# Fitting a minibinder to a secreted actinomycete protein

How can a helical binder cover a surface that mixes aromatic rings and prolines with threonines, acidic side chains and exposed backbone? Nonpolar patches offer surface to bury, while polar groups need new partners when they lose water. This is the problem posed by the strands and loops of the target, a secreted protein from Actinomycetes.

Target sequence: MTTKSLLTAVTITAAALISSGTATAQQPAPTCDRGEFCAWSGPNYTGKSQRLDLESANPNECIPFQDDLVARSFVNNLTRDASVYQSPTCSTEAEFTTYPGRGTYVPDAPFVVRAIQVWGS

Starting 70-residue minibinder: NKLTEKERKRAERQLKIYAKFAGQVEALIAQLEQQDPDDPEGREMLAQWKINLAFARRKMAEIRALLANN

Backbone model:
């Protein structure tokens, strides 16, 4: 379980009521641990997901999502800035932008994302 | 100056992207500030979101300066 798996931050409402008619907590929120970049095919962290352990990625490396995932929401929980790219080859001819690390939550990507690049500082 | 028309249009799109991001972070900060002020995890998250907001605003200022100089 943890006993707490919620949609967002640590404001977890794990409703473990000790009463005759117990109400069980609902389906846990998507998880994105420290050191990961997490991506979802739907908005608001829905659909197919990938959790990418990229804290040690090289700064010039273009990292396409696996299985041609097309992301519409994501979390940057790396300690490093990450650029997100519409191009699966990180071409700057398509849309791209940079988001800071340490818990950036993007529930509605400004464009579909097919690859990322992780920056060293 | 040194910006091509394509580069200028990209900078204008980037400005809109960071403005949207800043607005989203501002809303999250405002929402969290109305909750329990003594929650240590909430305070850590708030501090990080303020840093992310400053990042977005710095990017917007850089882009505005670039556009103004060209």

All structures and binding effects described here are computed, not measured. Each variant is compared with the baseline, the best design so far. Residues belong to the binder unless marked as the target's.

## 1. Q14S and Y18Q

Q: If the baseline acquires Q14S and Y18Q in helix 1, which way does binding move?

A: Sharply downward, by prediction. Q14 and Y18 hydrogen-bond to target T97 and to the backbone of target F96 and T98, respectively. The variant cannot be placed reliably; perhaps shorter side chains miss this strand, though neither mutation is tested alone.

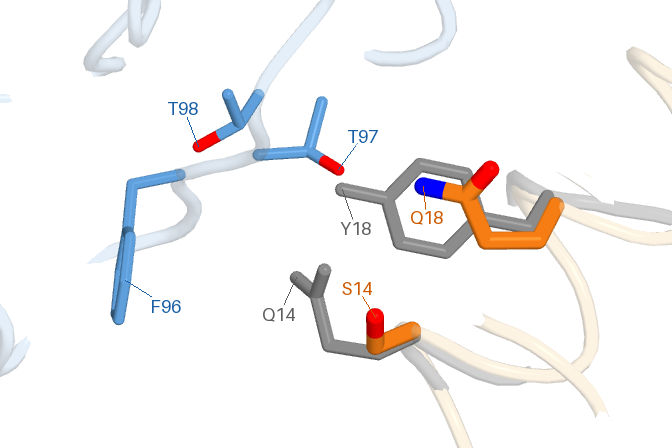
Q14S and Y18Q overlaid on the baseline pose, with old side chains gray, new ones orange and target F96, T97 and T98 blue. Here and below, any dashes link polar atoms that lie close in one sampled model; some don't hold up in repeat predictions, and the text doesn't count them.

## 2. F21I and N52D

Q: What verdict would you give F21I in helix 1 with N52D in helix 2?

A: Very unfavourable; predicted binding plunges. F21 rests against target Y99, P100 and T104, while N52 touches that proline and hydrogen-bonds to that threonine. No dependable complex emerges. Losing either the aromatic ring or the amide's hydrogen-bond donor could be responsible.

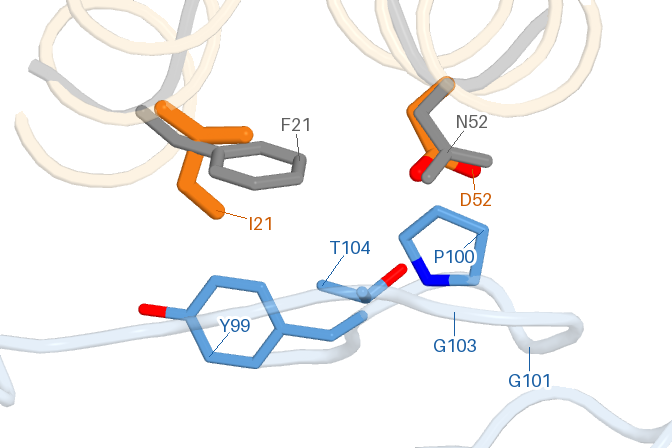
F21I and N52D overlaid on the baseline pose near target Y99, P100 and T104.

## 3. N52Y

Q: After N52Y alone, does binding go down?

A: Yes, it is predicted to fall steeply. The binding geometry becomes uncertain, and one inference is that tyrosine is too bulky for asparagine's place beside target P100 and T104.

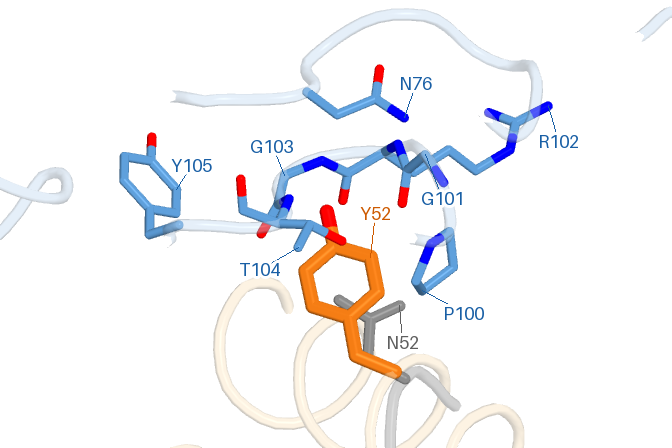
N52Y overlaid on the baseline pose near target P100, G103 and T104.

## 4. R10H and F21I

Q: Would R10H with F21I, both in helix 1, tighten or loosen the grip?

A: Loosen it greatly, as modelled. R10 lies against target F96 and F21 covers the patch around target P100, but their replacements' contacts are unresolved. Both variants containing F21I fare badly, which casts suspicion on it without isolating it.

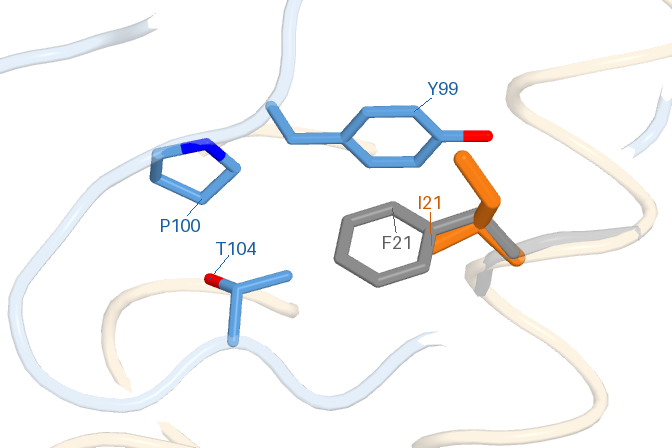
F21I overlaid on the baseline pose near target Y99, P100 and T104.

## 5. Q48W

Q: Suppose helix 2 acquires Q48W. Where does binding go?

A: Far downward, the prediction says. Q48 lies against target R102, and the variant has no trustworthy docking. Tryptophan can stack on arginine, but its rigid bulk may not fit here.

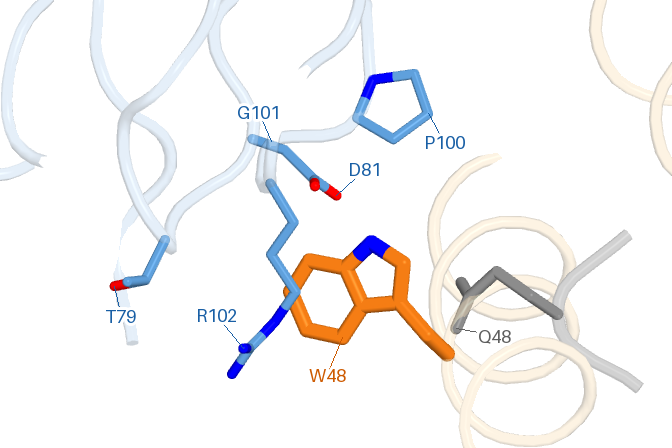
Q48W near target P100, G101 and R102.

## 6. R10K

Q: How would you judge R10K in helix 1?

A: Favourable; predicted binding rises, and this variant becomes the baseline. Lysine keeps the positive charge and trades contact with target F96 for a hydrogen bond to the backbone of target T92. K20 and Q24 also settle against target D108 and P107, respectively, so the benefit may be spread across the interface.

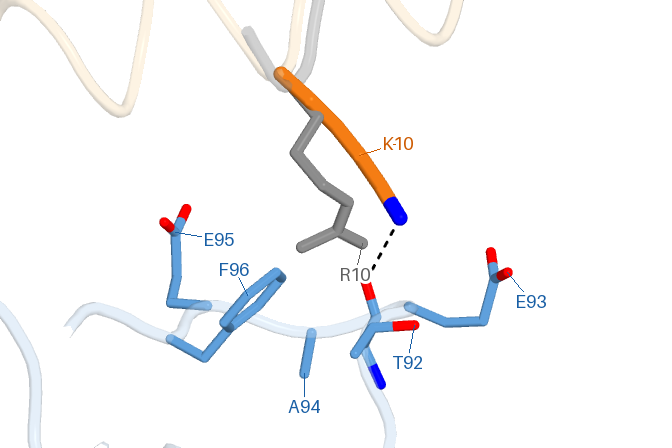
R10K near target T92, E93 and F96.

## 7. R13Q

Q: Does binding drop after R13Q in helix 1?

A: Yes, it is expected to drop. R13 forms a salt bridge with target E95, which glutamine only grazes. A shorter, neutral side chain probably cannot replace that charge pairing.

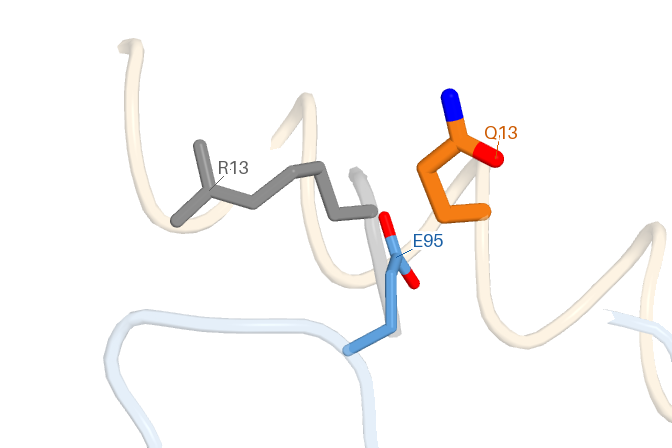
R13Q beside target E95.

## 8. F55W

Q: Would F55W in helix 2 tighten or loosen the hold?

A: Tighten it, by prediction, so F55W joins R10K in the baseline. Either ring sits against target P100. F21 gains contact with target V106, but K6 loses its salt bridge to target E93, and Q14 and Y18 lose their hydrogen bonds to the target backbone. Better nonpolar burial may outweigh these losses, though the contacts do not settle it.

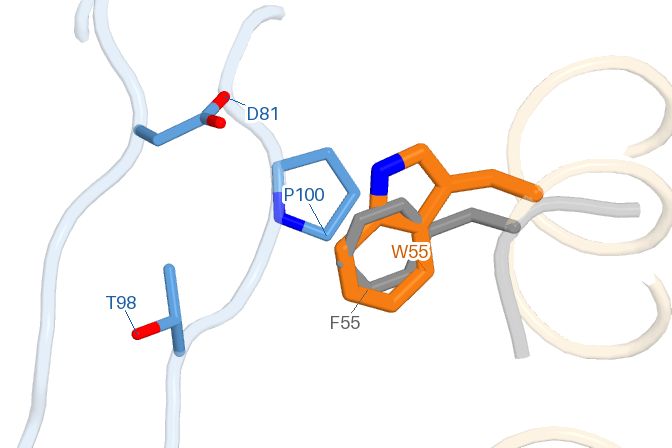
F55W near target D81, T98 and P100.

## 9. Q24Y

Q: If helix 1 takes on Q24Y, which direction does binding move?

A: Steeply downward, as computed. Q24 leans on target P107 and hydrogen-bonds to the backbone of target D108. The variant finds no convincing orientation, possibly because a stiff ring cannot reproduce that flexible amide's fit.

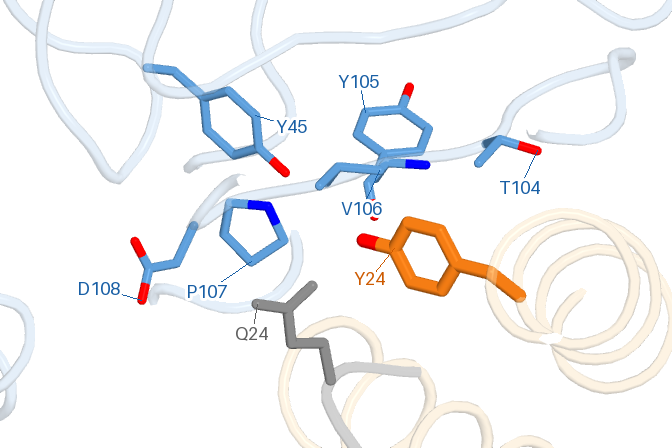
Q24Y overlaid on the baseline pose near target Y105, P107 and D108.

## 10. M45N

Q: What is your verdict on M45N in helix 2?

A: Strongly unfavourable; modelled binding falls far. M45 only brushes target A29 and the variant's placement is uncertain, so contacts do not explain this. Asparagine's poorer tendency to form helices might contribute.

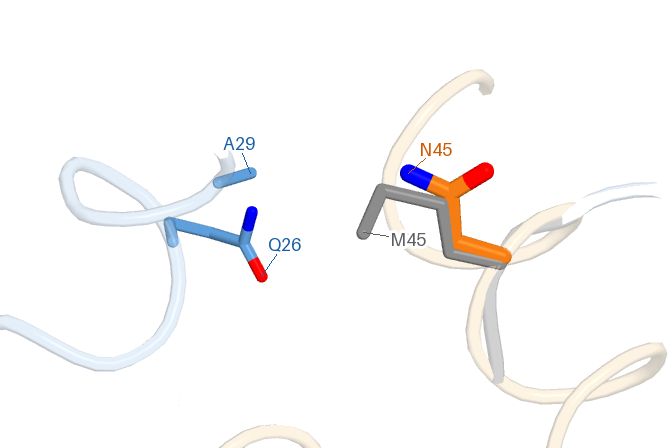
M45N overlaid on the baseline pose near target Q26 and A29.

## 11. E44D

Q: Is binding lower after E44D in helix 2?

A: No, it is predicted to stay about level, and the baseline keeps E44. Glutamate now scarcely reaches target R34, and the shorter aspartate has no lasting partner, so there is apparently little to lose.

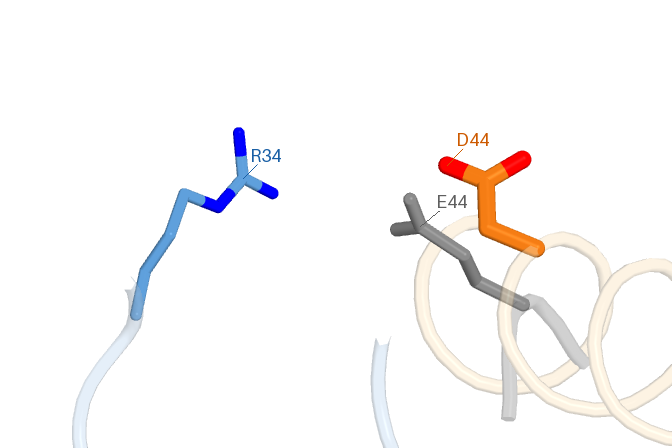
E44D near target R34.

## 12. L32Y and N52T

Q: Would L32Y in helix 1 with N52T in helix 2 strengthen or weaken the grip?

A: Weaken it severely, by prediction. L32 has no persistent target contact, whereas N52 engages target P100 and T104. That makes N52T the likelier culprit, but with paired mutations and no reliable complex, blame remains uncertain.

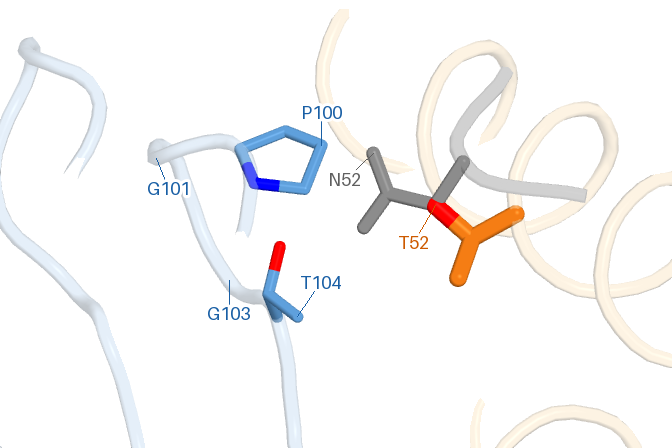
N52T near target P100, G103 and T104.

## 13. K10H and Y18W

Q: Imagine K10H and Y18W together in helix 1. Which way does binding shift?

A: Far downward, as modelled. H10 meets target F96 and W18 lies against target T98 and Y99, where their predecessors make only glancing contacts. The binder shifts, however: Q14 and Q48 gain hydrogen bonds to the target backbone, while K20 loses packing against target D108 and P110, and F21 leaves target Y99. The new contacts may come at the cost of more valuable ones.

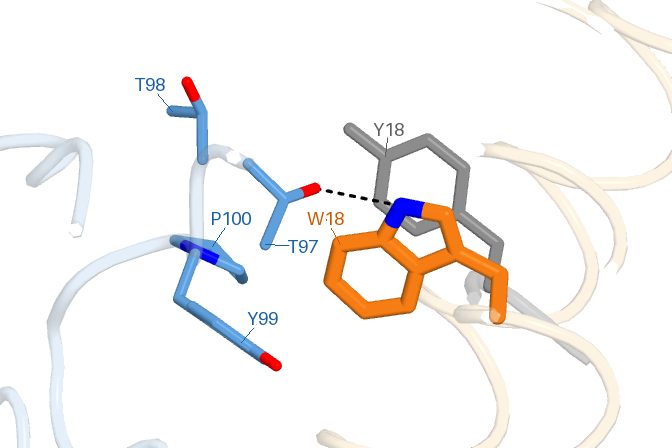
Y18W near target T97, T98 and Y99.

## 14. K20Y and Q31Y

Q: How would you rate K20Y with Q31Y, both in helix 1?

A: Neutral; predicted binding is roughly flat, and neither is kept. Y20 touches and hydrogen-bonds to target D108, but gives up lysine's salt bridge there and its contacts with target A109 and P110. Y31 replaces a faint touch on target A25 with packing and a backbone hydrogen bond at target Q26. Gains and losses may cancel.

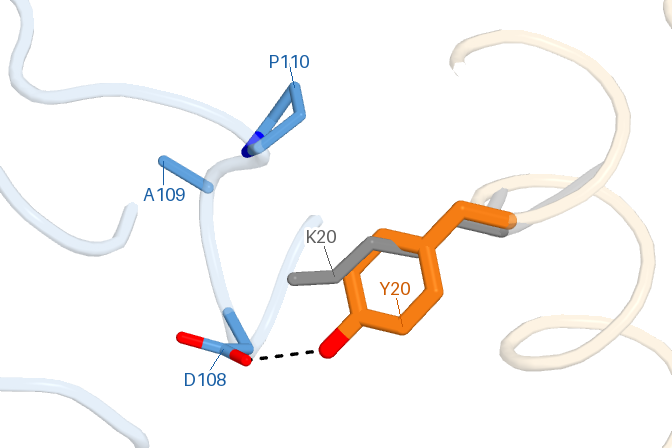
K20Y near target D108, A109 and P110.

## 15. K20W and W55M

Q: Does binding decline after K20W in helix 1 and W55M in helix 2?

A: Yes, a large decline is predicted, with no credible bound arrangement. The variant removes both the charge paired with target D108 and the ring against target P100. Either could matter, although the previous variant tolerates losing that charge.

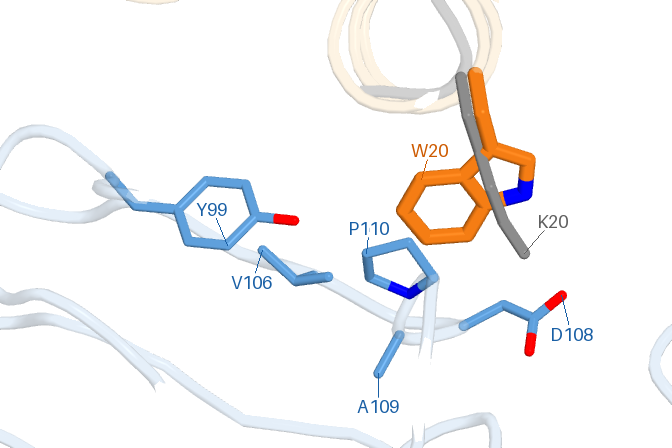
K20W overlaid on the baseline pose near target D108, A109 and P110.

## 16. K10R and W49Q

Q: Would K10R in helix 1 with W49Q in helix 2 tighten or loosen the grip?

A: Tighten it greatly, by prediction, and both are kept. The restored R10 contacts target F96 and hydrogen-bonds to the backbone of target T92, residues that K10 now only skims. Q49 exchanges tryptophan's contact with target Y105 for a hydrogen bond to the backbone of target G103. N52 switches its hydrogen bond from target T104 to that same glycine, K6 regains target E93, and Y18 regains the backbone of target T98. Since lysine wins earlier, the preference at position 10 may depend on its surroundings; neither mutation is isolated here.

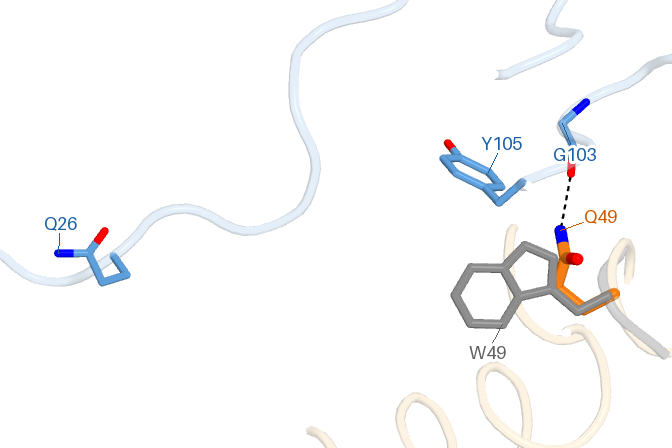
W49Q near target Q26, G103 and Y105.

## What this target wants

The best design overall is variant 16, which differs from the start by W49Q and F55W and is predicted to bind far better.

Final sequence: NKLTEKERKRAERQLKIYAKFAGQVEALIAQLEQQDPDDPEGREMLAQQKINLAWARRKMAEIRALLANN

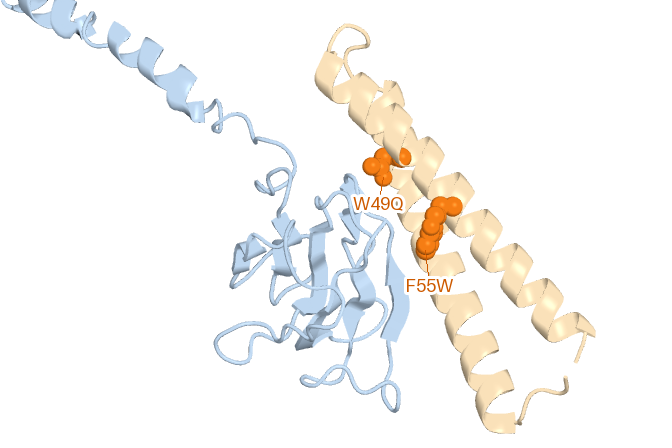
The final complex, with the target pale blue, the binder pale orange and the W49Q and F55W side chains as orange spheres.

On helix 1, the predictions favour a nonpolar centre, with I17 against target T97, P110 and F111, and aromatic F21 against target Y99, P100 and V106. Around it, Q14 and Y18 hydrogen-bond to the target strand at T97 and T98, and Q24 to the backbone of target D108. Positive K6, R13 and K20 pair with target E93, E95 and D108, respectively, with the clearest evidence for R13. Position 10 suits arginine or lysine, depending on context.

On helix 2, they favour tryptophan at 55 against target P100, and amides at 48, 49 and 52 along target R102 and G103, with Q49 supported only alongside R10. They argue against large aromatics at 24, 48 or 52, glutamine at 13, and asparagine at 45, where methionine ends up against target Y105.